User: The target is a DUF2726 domain-containing protein from Audreyjarvisvirus: MPKKLTTGEVKGRIKDLTGNDYLLLGDYVNNITKMLVKHNLCGNTYEVKWNNFHQGARCPKCNESKGEKKISDILNSLGIKYTSQKRFPECKYKNTLPFDFYIHNKKSKLLIEFDGRQHFESIEYFGGEDVLKETQLRDKIKNDFAKEKDIPLLRIPYTDFENIEQILTDKLKELDFI

The starting design is a 68-residue minibinder: NEPETEAERKRREAQLKFLHRRLKAFFKRASPALRERAKALFMLFMRAQNPEERDEKARKLLAFMEEN

Where do they meet?

Expert: Two binder helices lie across the target's helical surface from F120 to E148, reaching strand residues D115, R155 and P157 and loop residues such as Y158. Every structure and binding effect here is computed, not measured.

User: Binder E4 rests against target K140, and binder Q49 against target N143. Which direction does binding move with E4→L + Q49→H?

Expert: Sharply downward, by prediction. No reliable pose emerges, so neither edit can be singled out, and the start remains the current lead.

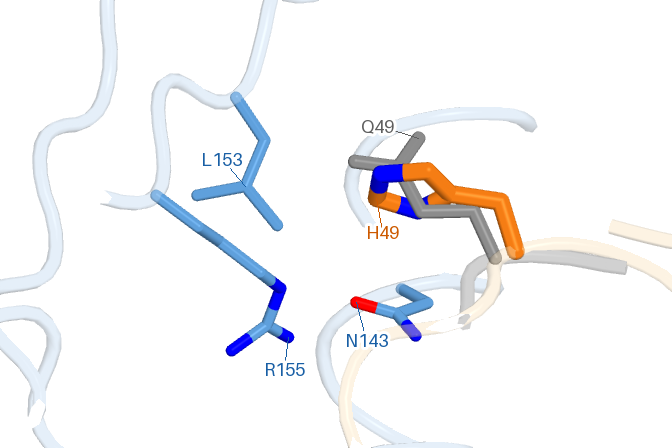
Q49→H overlaid on the lead's pose near target N143, L153 and R155, with the old side chain gray, the new one orange and target residues blue. Here and below, any dashes link polar atoms that lie close in one sampled model; the description keeps to bonds found in a majority of the models.

User: Binder R47, in helix 2, forms salt bridges with target E113 and D115 but lies near R155. How should R47→T rank against the current lead?

Expert: Far above it in predicted binding, so it becomes the lead. T47 gives up the salt bridges but keeps the backbone hydrogen bond to target N143 and still touches R155. A short, neutral side chain probably relieves crowding and repulsion from R155.

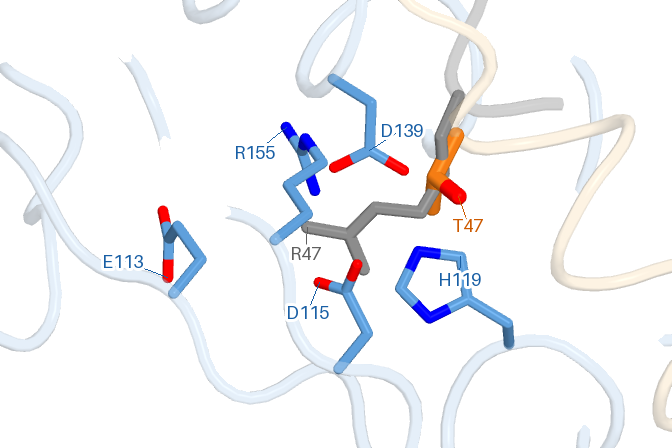
R47→T beside target E113, D115 and R155.

User: Binder L16 contacts target L132, K133 and Q136, K39 touches F120 and pairs with E124, and L44 meets P157. Would L16→A + K39→Y + L44→Y be worth keeping?

Expert: No, predicted binding declines steeply, and the pose is uncertain. Shrinking L16 may leave a gap, or the tyrosines may crowd the interface.

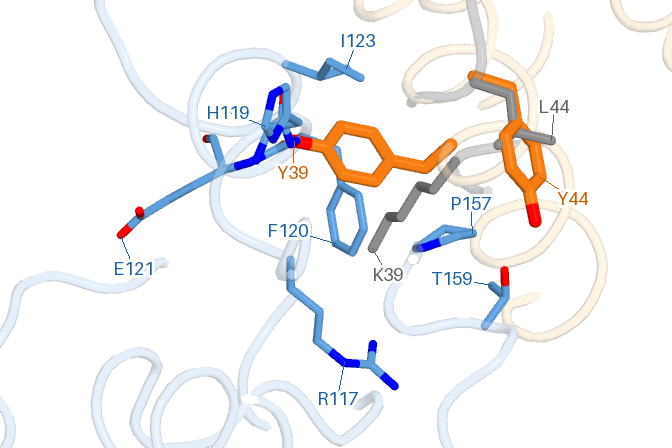
K39→Y + L44→Y overlaid on the lead's pose near target F120, I123 and P157.

User: Binder H20 lies against target E129 and L132, L44 against P157, and F45 grazes Q136. Which way does binding go with H20→S + L44→Q + F45→W?

Expert: Far downward in the prediction, with no dependable pose. Losing the histidine ring and the nonpolar leucine could weaken packing, though the tryptophan may also contribute.

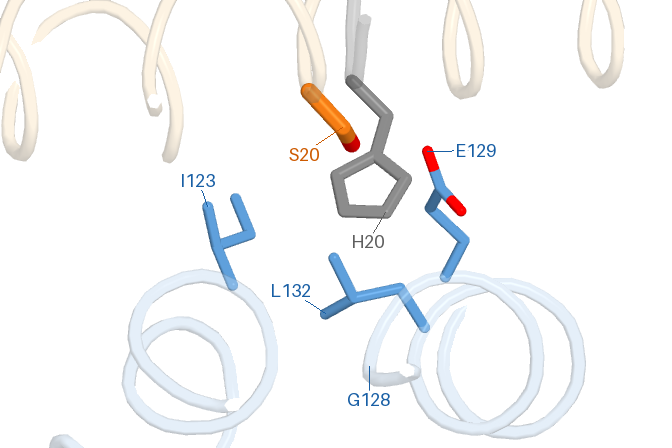
H20→S near target I123, G128, E129 and L132.

User: Binder E13 only brushes target K133, while F42 sits against I123 and L132. Where does E13→Y + F42→W rank?

Expert: About level in predicted binding, so the lead stands. Y13 leans on K133, and W42 adds contact with target F120 and a hydrogen bond to H119's backbone. Binder M46 loses L132 and T135, however, and E4 loses its salt bridge to K140, so gains and losses may cancel.

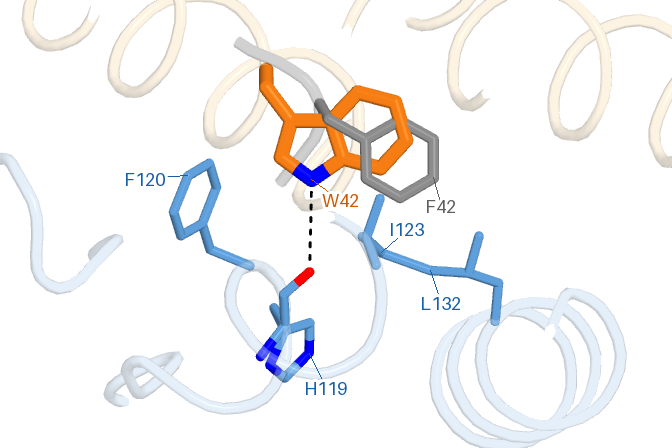
F42→W among target H119, F120, I123 and L132.

User: Binder K39 meets target F120 and E124, A40 skims Y158 and T159, and M43 contacts D115, P157 and Y158. Is K39→L + A40→G + M43→Q worth adopting?

Expert: Yes, predicted binding improves, and this becomes the lead. L39 trades the E124 salt bridge for nonpolar contact with F120 and I123, G40 stays in light contact, and Q43 hydrogen-bonds to D115's backbone. Leucine plausibly suits the hydrophobic patch and glutamine the exposed backbone, but the credit is shared.

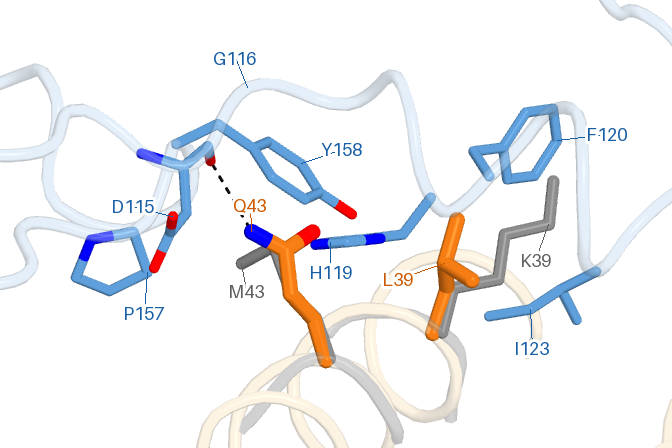
M43→Q + K39→L near target D115, F120, I123 and Y158.

User: Binder K17 touches target E129, and E36 now has a salt bridge to R117 and a hydrogen bond to Y158. How does binding move with K17→T + E36→V?

Expert: Steeply downward, as modelled, with no trustworthy pose. Valine cannot make those polar bonds, and threonine removes a positive charge beside E129. Either could matter.

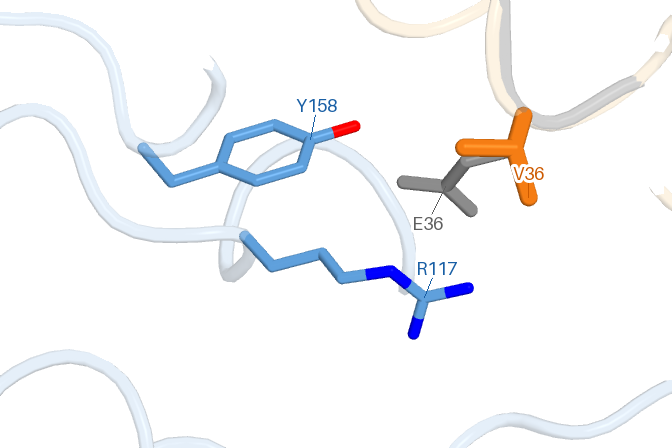
E36→V overlaid on the lead's pose near target R117 and Y158.

User: Binder F27 contacts target E124, while Q49 touches N143 and hydrogen-bonds to L153's backbone. How should F27→H + Q49→F rank?

Expert: Above the current lead in predicted binding, and both edits carry forward. H27 meets target F120, and F49 spreads across N143, L153 and R155. The ring's broad contact may outweigh the lost hydrogen bond, though neither edit is isolated.

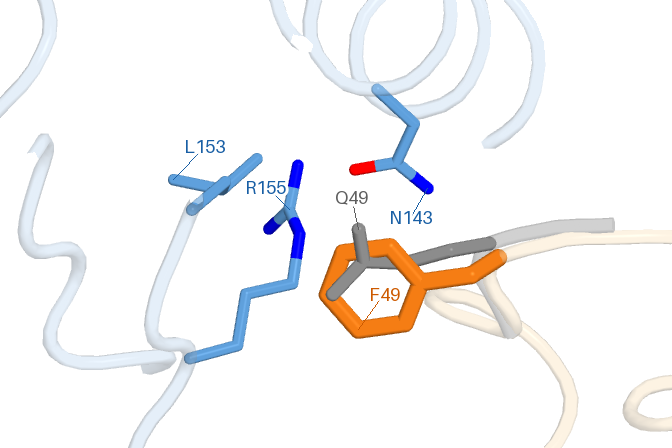
Q49→F beside target N143, L153 and R155.

User: Binder E4 forms a salt bridge with target K140, and E36 bonds to R117 and Y158. Would E4→Q + E36→Q be worth keeping?

Expert: No, predicted binding falls heavily, and no convincing pose remains. Glutamine keeps glutamate's size but not its charge, suggesting that at least one of these salt bridges matters.

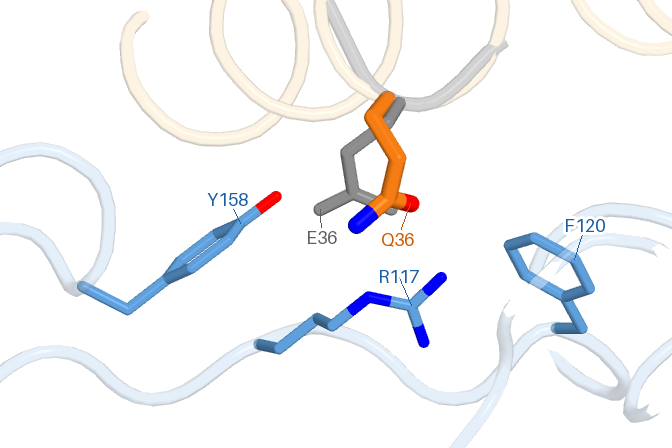
E36→Q overlaid on the lead's pose near target R117, F120 and Y158.

User: Binder K24 lies along target I123 and E124. Which direction does binding take with K24→N?

Expert: It stays roughly flat in the prediction, and the lead is unchanged. N24 only grazes target S122, and neighboring helix 1 contacts loosen, while binder F42 gains contact with F120. The lysine seems dispensable.

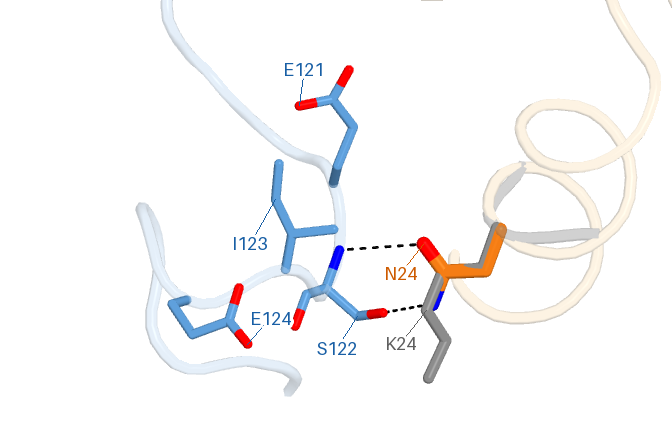
K24→N near target S122, I123 and E124.

User: Binder T47 touches target R155 and has a backbone hydrogen bond to N143. Where does T47→Q rank?

Expert: Far below the current lead in predicted binding. Q47 adds hydrogen bonds to target D115 and D139, but binder H20 loses its bond to I123's backbone. Since glutamine is neutral, charge alone cannot explain threonine's advantage over arginine. A long side chain here may shift the whole binder.

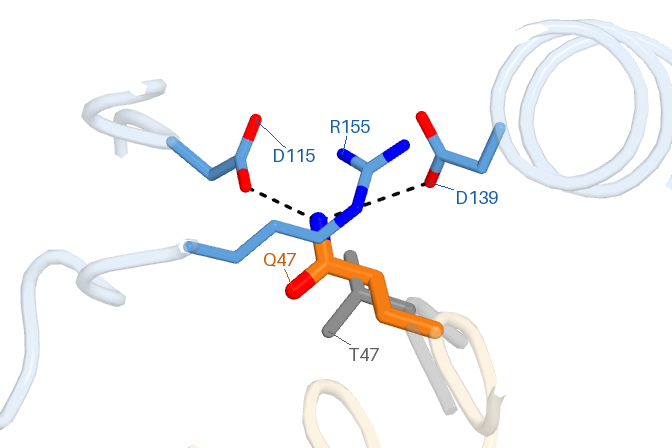
T47→Q among target D115, D139 and R155.

User: Binder H20 bonds to target I123's backbone and touches G128, E129 and L132. H27 meets F120, and T47 meets N143 and R155. Is H20→F + H27→F + T47→R worth adopting?

Expert: No, predicted binding drops a long way. F20 cannot make the hydrogen bond, and F27 leaves F120. R47 forms salt bridges with target D115 and D139 but again sits near R155. This fits a preference for a short residue at 47, although the other edits may contribute.

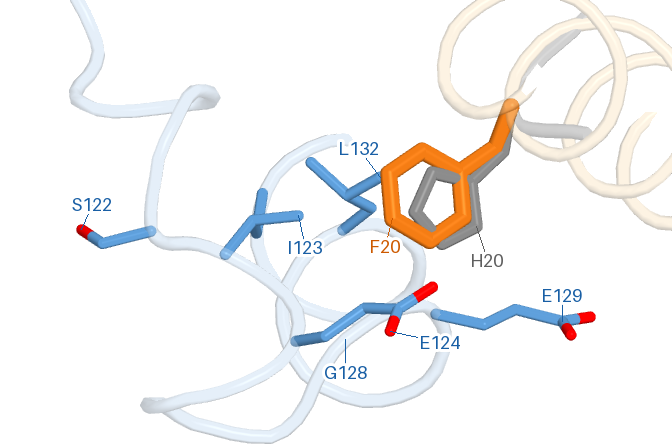
H20→F near target I123, G128, E129 and L132.

User: Binder R12 hydrogen-bonds to target Q136 and touches K140, L16 contacts L132, K133 and Q136, and K17 meets E129. Which way does binding go with R12→P + L16→Y + K17→A?

Expert: Strongly downward, by prediction, leaving the pose unresolved. Proline could disrupt helix 1, tyrosine may not fit, and alanine gives up lysine's reach toward E129.

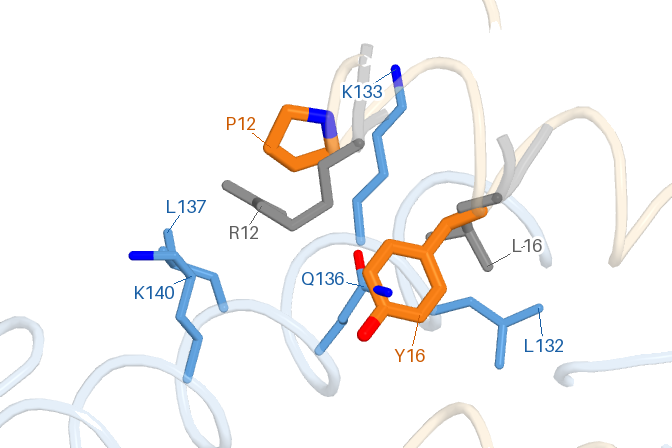
L16→Y + R12→P overlaid on the lead's pose near target L132, K133, Q136 and K140.

User: Binder N1 skims target K147 and E148, F42 rests on I123 and L132, and F45 brushes Q136. How should N1→H + F42→Y + F45→P rank?

Expert: Far below the current lead in predicted binding, with no reliable pose. Proline within helix 2 is a plausible cause, but a hydroxyl near the nonpolar I123 and L132 could also hurt.

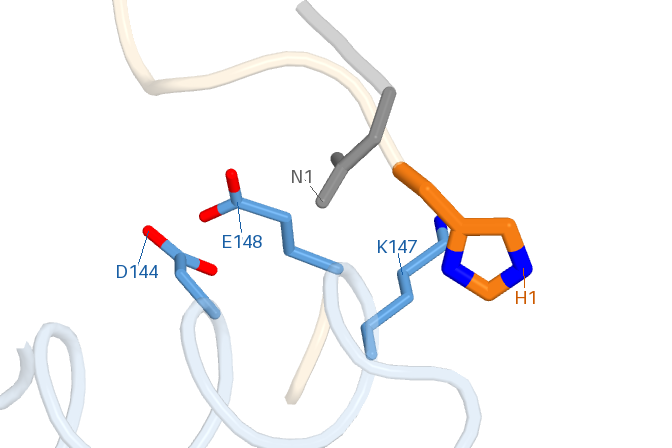
N1→H overlaid on the lead's pose near target D144, K147 and E148.

User: Binder L39 now contacts target R117 and I123, and G40 has a backbone hydrogen bond to Y158. Would L39→M + G40→A be worth keeping?

Expert: No, predicted binding declines sharply, and the pose becomes doubtful. Glycine may permit a close approach to Y158, but earlier leads tolerated alanine, so the reason stays unclear.

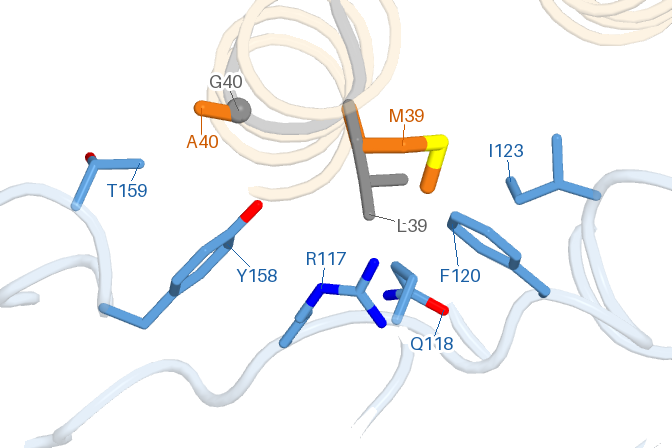
L39→M + G40→A overlaid on the lead's pose near target R117, I123 and Y158.

User: Which design comes out best?

Expert: The one carrying F27→H + K39→L + A40→G + M43→Q + R47→T + Q49→F, with a confidently modelled interface and far better predicted binding than the start: NEPETEAERKRREAQLKFLHRRLKAFHKRASPALRERALGLFQLFMTAFNPEERDEKARKLLAFMEEN

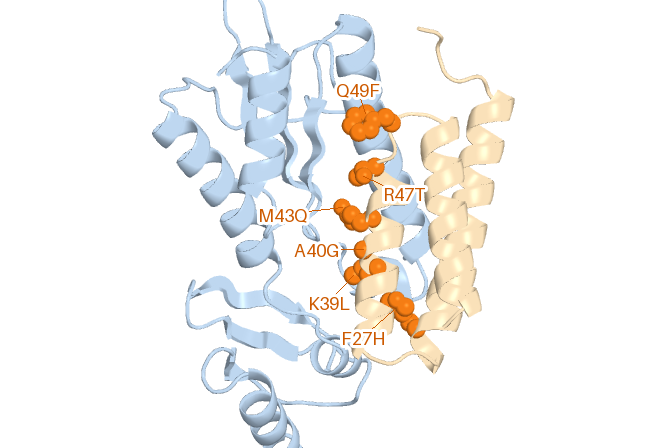
The whole final complex, with the target pale blue, the binder pale orange and side chains that differ from the start as orange spheres.

User: What does this target want from a binder?

Expert: The clearest predicted preference is a short, neutral side chain at binder position 47, beside target R155. Threonine ranks far above arginine or glutamine despite their extra polar bonds.

The predictions also favor nonpolar cover of target I123 and L132, supplied by binder L16, L23, L39, F42 and M46, and an aromatic F49 against L153 and R155. Around these, binder H20 and Q43 hydrogen-bond to the target's backbone, G40 bonds to Y158, R12 reaches Q136, and H27 meets F120. Acidic E4 and E36 pair with target K140 and R117. Most of these preferences rest on contacts and combined edits, so they are less certain. Binder positions 13 and 24 appear tolerant, and 42 can accommodate tryptophan.

The predictions argue against long side chains at 47, neutralizing E4 and E36 together and, more tentatively, prolines in the helices or replacing L16 or H20.